Mutations at the interface of a nanobody with a Pseudomonas CdiI immunity protein

The nanobody covered a largely helical surface of the target, a CdiI immunity protein domain-containing protein from Pseudomonas. This surface consisted of aromatic and aliphatic side chains bordered by acidic ones.

Target: MLMHPYLNVSYNPSLGHFLGGFDIYDREESLGVELSEYDPECPSDREFLISRFIVKRFAALSYRHKFVLFLVLEEALDSDSSIFSEILEHDPMSPSSLPPGWDEMENPRAFFEDVYLKLSEAWVDDLYKASREDFSTW

Starting nanobody: QLQLVESGGGLVQAGGSLRLSCTASGSIGVMGWFRQGPGKEREFVAVIFRSGRLQYYVDSVKGRFTISRDNAKNTLYLQMNSLKSEDTAVYYCAAAQPGEGEADYWGKGTRVTVSS

Modelled complex:
Amino acid sequence: MLMHPYLNVSYNPSLGHFLGGFDIYDREESLGVELSEYDPECPSDREFLISRFIVKRFAALSYRHKFVLFLVLEEALDSDSSIFSEILEHDPMSPSSLPPGWDEMENPRAFFEDVYLKLSEAWVDDLYKASREDFSTW
Amino acid sequence: QLQLVESGGGLVQAGGSLRLSCTASGSIGVMGWFRQGPGKEREFVAVIFRSGRLQYYVDSVKGRFTISRDNAKNTLYLQMNSLKSEDTAVYYCAAAQPGEGEADYWGKGTRVTVSS
Repeated sequence: MLMHPYLNVSYNPSLGHFLGGFDIYDREESLGVELSEYDPECPSDREFLISRFIVKRFAALSYRHKFVLFLVLEEALDSDSSIFSEILEHDPMSPSSLPPGWDEMENPRAFFEDVYLKLSEAWVDDLYKASREDFSTW
Repeated sequence: QLQLVESGGGLVQAGGSLRLSCTASGSIGVMGWFRQGPGKEREFVAVIFRSGRLQYYVDSVKGRFTISRDNAKNTLYLQMNSLKSEDTAVYYCAAAQPGEGEADYWGKGTRVTVSS
């Protein structure tokens, strides 16, 4: 069983895990200000956001954790597009929040498609290594 | 419980072609082929991810084998061309289901024999 890298529980990430680097709750004056400089619908800004806050954030994950996380994204992209607008919506009951305006993206699926493309390139060797294994041994 | 059923194995002459199929009983994430030759350990052959856009092959089959999938039919394929005697093995379909603690599913295998 594959364990969470920081907690003594099984690793079971969700689509929302890709957005953790953009959570400005209690960091509005630091991370929130930094992120306000970028438009996630602008292709060049999107490339920077994905590289710094997704690719870099997950760089220390093992190849097995990257594989599991990648499969979550693949399943989401095979789903109805409403899942992507829903994950960006503000939840007032949650101690987490995304930067202002992210819940109003015109095409939120396109952001996650770009995440997929970037991770498929960045994780080529990790995904290949995991793919060759018998997952029952994990 | 997800089930995988392979078909299409058989006897073929070297240089020939064979197409393997694997039908899953339900929707499945990543799928692939492994093989076990006589007296050898099971080895990876090829994998294809859910979208079909990402595929990997072991070096010894690159350019000769093509993995593909039809998600509407929950079916995985392996087109094997330019077969060699070292391709003789039992071929196993395998799949990983996301969100199930990374559970693996395996078929019972289909035998491919390449005669010279």

Every structure and every effect on binding described here was predicted, not measured. Residues were numbered sequentially along each chain, without an antibody numbering scheme, and all mutations were in the binder. Each design was made from and compared with the reference, the best sequence up to that point, initially the starting nanobody.

1. R53W replaced an arginine that formed a salt bridge with target E113 and lay against Y116. The calculation strongly disfavored it. No reliable binding mode emerged, possibly because tryptophan added rigid bulk and could not pair with the carboxylate.

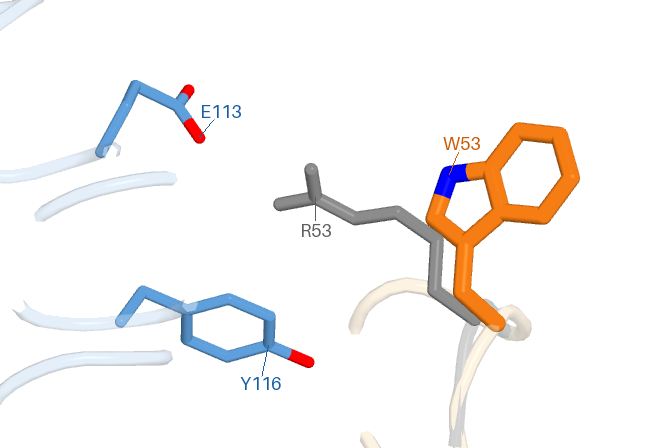
R53W overlaid on the reference pose near target E113 and Y116, with the old side chain gray, the new one orange and target residues blue. Each close-up shows one of several predicted models, with close polar atoms joined by dashes; a bond that most other predictions lack is treated as absent in the text.

2. F49S/D104N changed a phenylalanine that contacted target F67, F70, L71 and E74, and an aspartate that hydrogen-bonded to the backbone of target F135 and S136. The pair was strongly disfavored, and the binder could not be placed with confidence. Loss of the ring from the hydrophobic patch was a plausible cause, although neither mutation was tested alone.

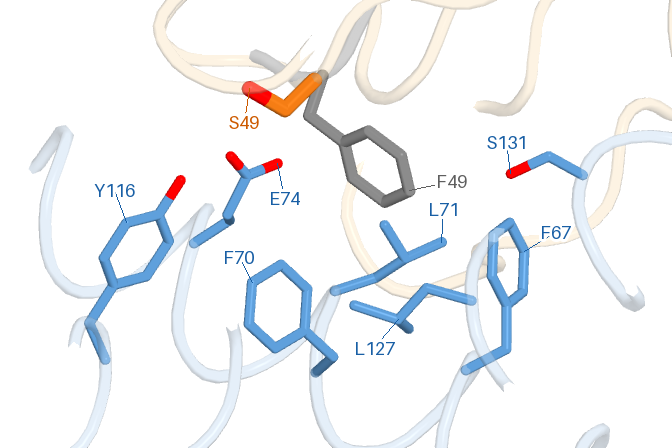
F49S overlaid on the reference pose near target F67, F70, L71 and E74.

3. Y56K exchanged a tyrosine that rested on target L127 and Y128 and hydrogen-bonded to the V124 backbone. It was strongly disfavored by the calculation. The complex became uncertain, perhaps because a charge was poorly accommodated on this nonpolar stretch of helix.

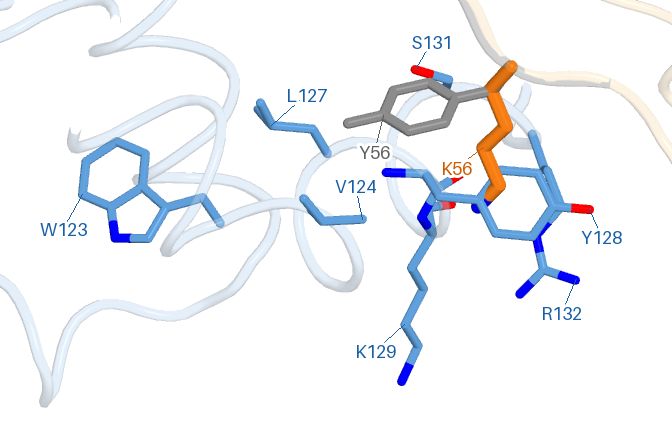
Y56K overlaid on the reference pose near target V124, L127 and Y128.

4. P98L replaced a proline that only grazed target L71 and E75. The mutation was favored and entered the reference. Leucine packed against target L71 and V72, suggesting that its longer side chain buried hydrophobic surface that proline had left uncovered.

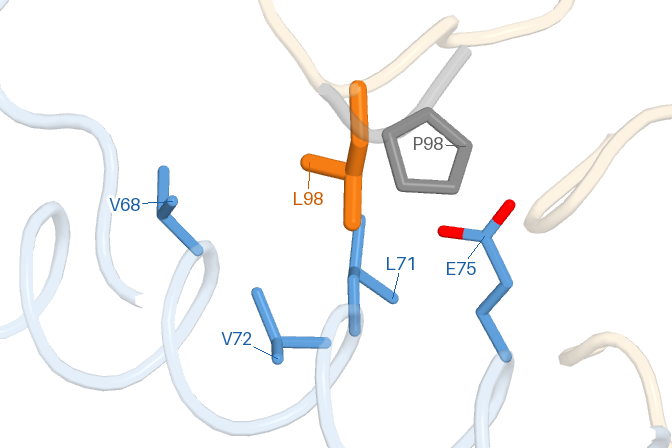
P98L with target V68, L71, V72 and E75.

5. V47W/F49H/R50Y altered a valine touching target S131, the phenylalanine on the hydrophobic patch, and an arginine with a backbone hydrogen bond to target E74 and a salt bridge to D78. The calculation strongly disfavored this design and gave no dependable pose. Crowding, added polarity and a lost charge pair could each have contributed.

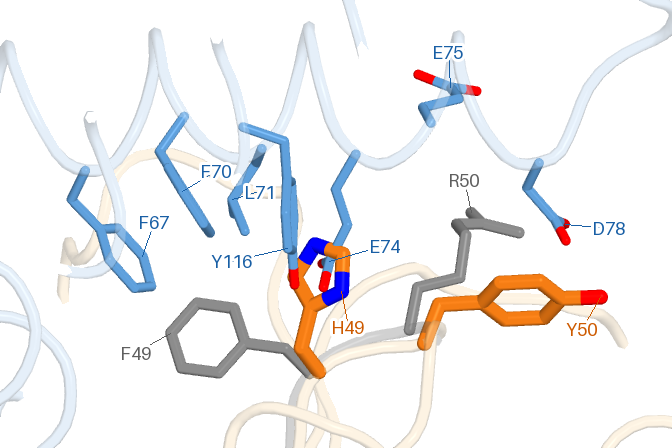
F49H/R50Y overlaid on the reference pose near target F67, F70, E74 and D78.

6. R50H changed only the arginine that engaged target E74 and D78. It was disfavored. Histidine kept the backbone bond to E74 but made a hydrogen bond to D78 in place of the salt bridge, and binder R53 lost its packing against target Y116. A mostly neutral ring was probably a poorer partner for this acidic edge.

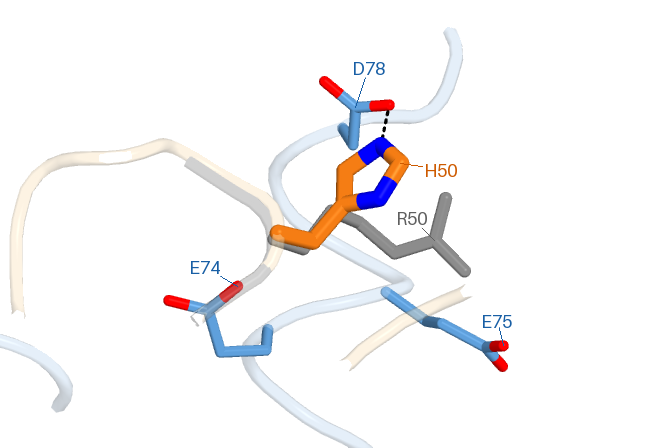
R50H with target E74, E75 and D78.

7. D104Q replaced the aspartate that bonded to the backbone of target F135 and S136 and lay near the like charge of D134. The calculation favored it, and the reference now carried P98L/D104Q. Glutamine packed against target D134 and F135 and kept the F135 backbone bond, while binder L54 gained contact with target S120. Relief of charge repulsion was the likely benefit.

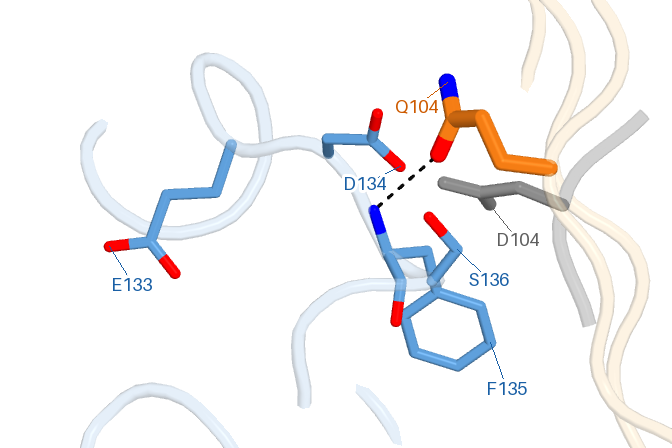
D104Q with target E133, D134, F135 and S136.

8. F49H/R50H substituted both the ring lying on target F67, F70 and L71 and the arginine paired with target D78. The design was strongly disfavored and had no well-defined pose. It fell further than R50H alone had on an earlier reference, suggesting that the more polar histidine was also a poor substitute at binder position 49.

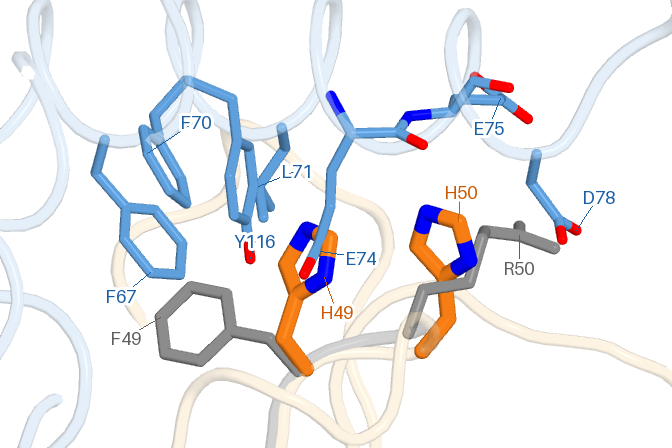
F49H/R50H overlaid on the reference pose near target F67, F70, L71 and D78.

9. R53H exchanged the arginine that formed a salt bridge with target E113. It was disfavored by the calculation. Histidine made no persistent contact with the target, presumably lacking the reach and charge to engage the glutamate.

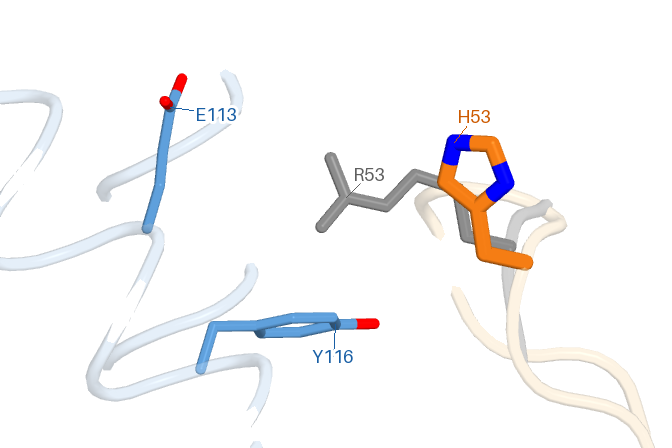
R53H with target E113 and Y116.

10. V47S/R50H/A103Y changed the valine against target S131, the arginine paired with target D78, and an alanine that skimmed target F135. The combination was strongly disfavored. Serine hydrogen-bonded to S131 and histidine to D78, while tyrosine bonded to the target Y11 backbone and contacted V68 and F135. These additions apparently could not offset the loss of the salt bridges from binder R50 and R53 and of the contact between binder F49 and target L71.

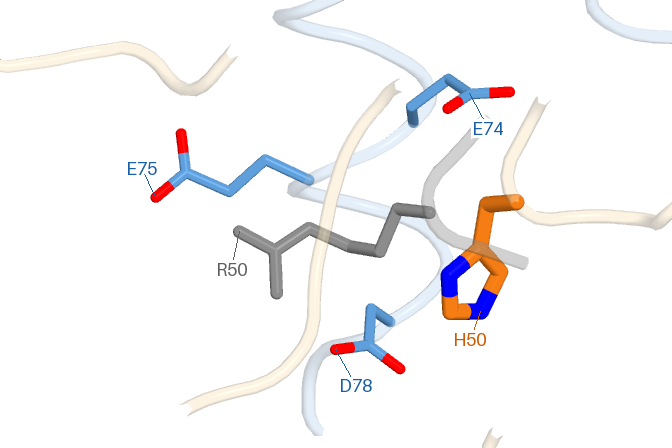
R50H with target E74, E75 and D78.

11. F49Y/R50L/Y56V altered the residues that met, respectively, the target patch around F70, the acidic E74 and D78, and L127 and Y128. The calculation strongly disfavored it. Without a trustworthy pose, the effects of the added hydroxyl, the missing charge and the shortened side chain could not be distinguished.

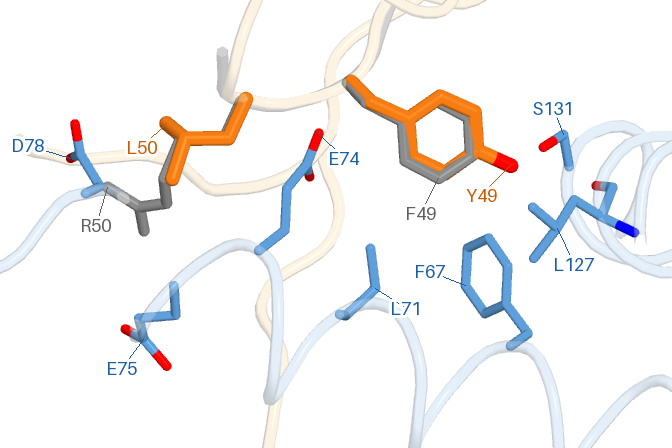
F49Y/R50L overlaid on the reference pose near target F67, L71, E74 and D78.

12. Y56D/L98N replaced the tyrosine on target L127 and Y128 and the leucine that, in this reference, contacted target V68, L71 and F135. The pair was strongly disfavored. No convincing complex was predicted, probably because small polar side chains suited these hydrophobic surfaces poorly.

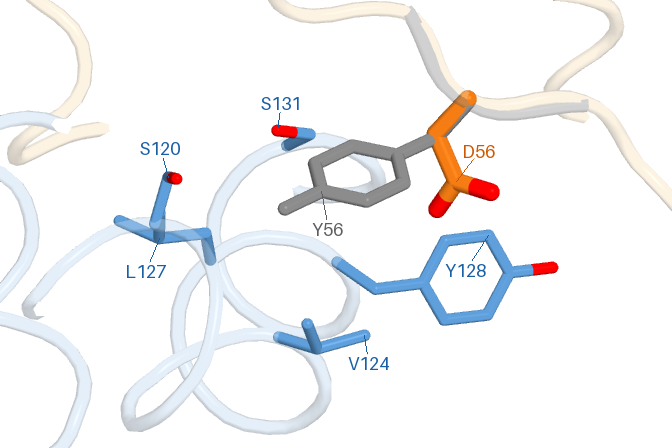
Y56D overlaid on the reference pose near target V124, L127 and Y128.

13. Q104K exchanged the glutamine that lay against target D134 and F135 and bonded to the F135 backbone. It was disfavored. Lysine retained the packing but bonded to the backbone of target E133 instead, and formed no salt bridge with D134. The F135 bond may therefore have mattered more than an opposite charge nearby.

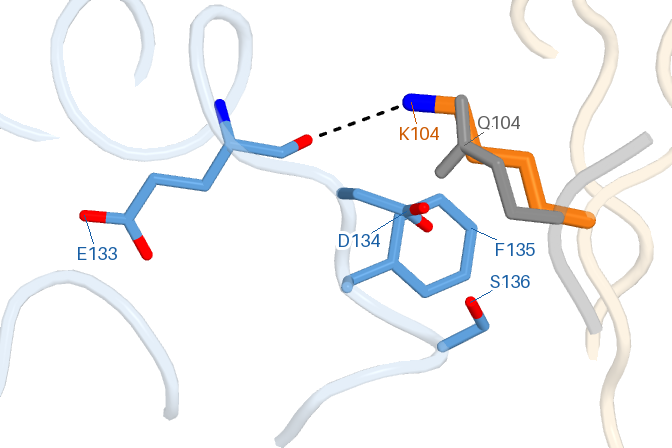
Q104K with target E133, D134 and F135.

14. Y56T/A103K changed the tyrosine contacting target L127 and Y128 and the alanine at the fringe of target F135. The calculation favored this design, which became the reference. Threonine touched only Y128, and lysine scarcely reached F135. Elsewhere, binder S27, V30 and F49 gained contacts with target D78, F67 and L127, respectively, while binder F44 lost target Y128 and S131, and F49 lost target L71. These mixed shifts did not clearly explain the result.

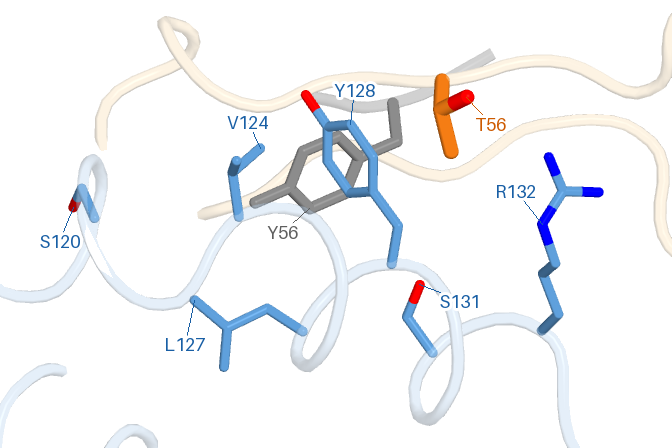
Y56T with target V124, L127 and Y128.

15. T56Y/E102L returned tyrosine in place of the threonine on target Y128 and replaced a glutamate that contacted target L2, F135 and W138, with a hydrogen bond to the L2 backbone. The pair was favored and carried forward along with binder K103. Leucine lay among target F67, V68, F135 and W138, tyrosine regained target L127, and the surrounding shifts of design 14 reversed. A nonpolar side chain plausibly suited this aromatic cluster better than a carboxylate, although the two mutations were not separated.

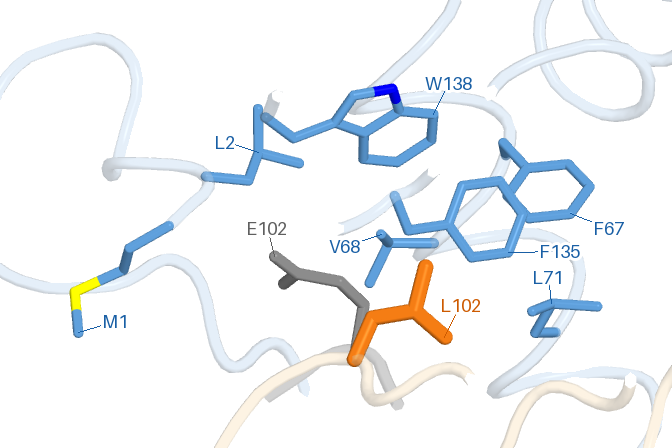
E102L with target L2, F67, V68, F135 and W138.

16. L54V shortened a leucine resting on target F70. The calculation was essentially indifferent, and the reference was retained. Valine contacted target F70 and Y116, and binder S51 and Y56 gained interactions with target E74 and V124. Binder R50 and L102 lost packing against target E75 and V68, so gains and losses may have balanced.

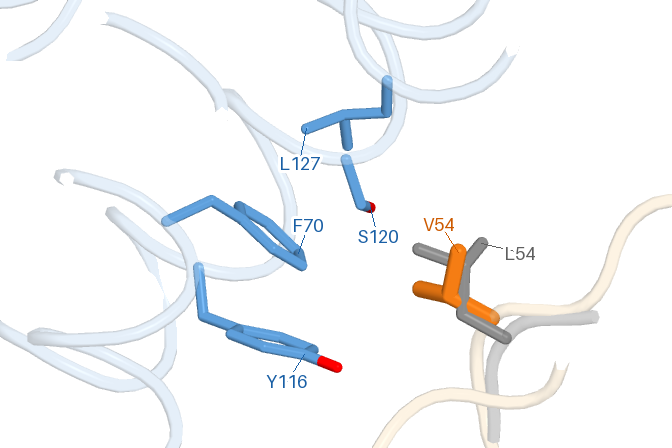
L54V with target F70, Y116, S120 and L127.

17. I28T/V30A/L54V changed an isoleucine with no persistent target contact, a valine against target L71 and the leucine on target F70. The design was favored by the calculation and became the reference. Threonine made no stable contact, alanine grazed target F67 and L71, and valine stayed on F70. Binder F49 and Y56 reached target L127 and V124, and binder S51 added a hydrogen bond to target E74, while binder R50 lost its salt bridge to target E75. Because L54V alone had been neutral, the gain probably involved one or both of the other mutations, perhaps through a small resettling of the binder.

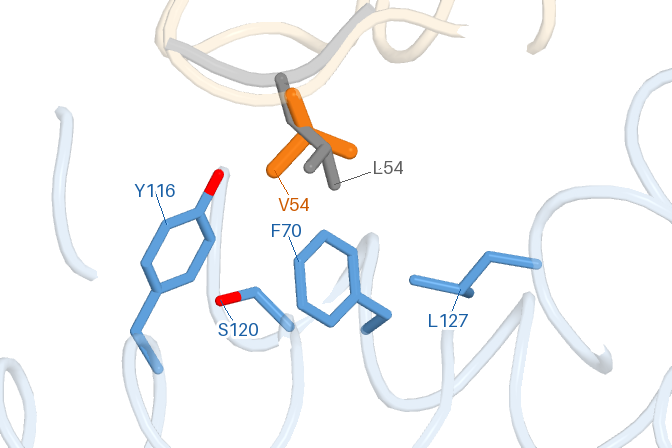
L54V with target F70, Y116, S120 and L127.

Design 17 ranked highest overall and was strongly favored over the starting nanobody, with a confidently predicted interface. It carried I28T/V30A/L54V/P98L/E102L/A103K/D104Q.

Final nanobody: QLQLVESGGGLVQAGGSLRLSCTASGSTGAMGWFRQGPGKEREFVAVIFRSGRVQYYVDSVKGRFTISRDNAKNTLYLQMNSLKSEDTAVYYCAAAQLGEGLKQYWGKGTRVTVSS

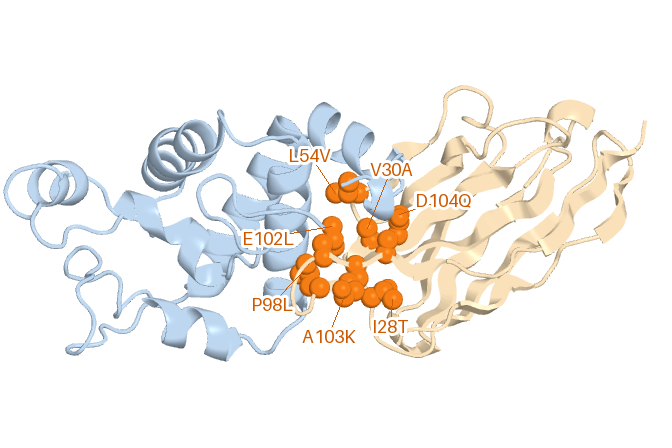
The final complex, with the target pale blue, the binder pale orange and side chains that differ from the start shown as orange spheres.

Taken together, the predictions favored nonpolar coverage of the target's hydrophobic center. Binder F49 lay among target F67, F70, L71 and L127, binder L98 covered target L71 and V72, and binder L102 occupied the cluster around target F135 and W138. Leucine and valine served about equally at binder position 54. Position 56, facing target Y128, held tyrosine or threonine in favored designs.

At the acidic border, the predictions favored arginines at binder positions 50 and 53, paired with target D78 and E113, while the unvaried S51 hydrogen-bonded to target E74 and Y116. Beside target D134, which already paired with binder R42, neutral glutamine at position 104 was preferred to aspartate or lysine. The calculations argued against replacing R50 or R53, placing a charge at position 56, or making position 49 smaller or more polar, although F49 was only ever changed alongside other residues.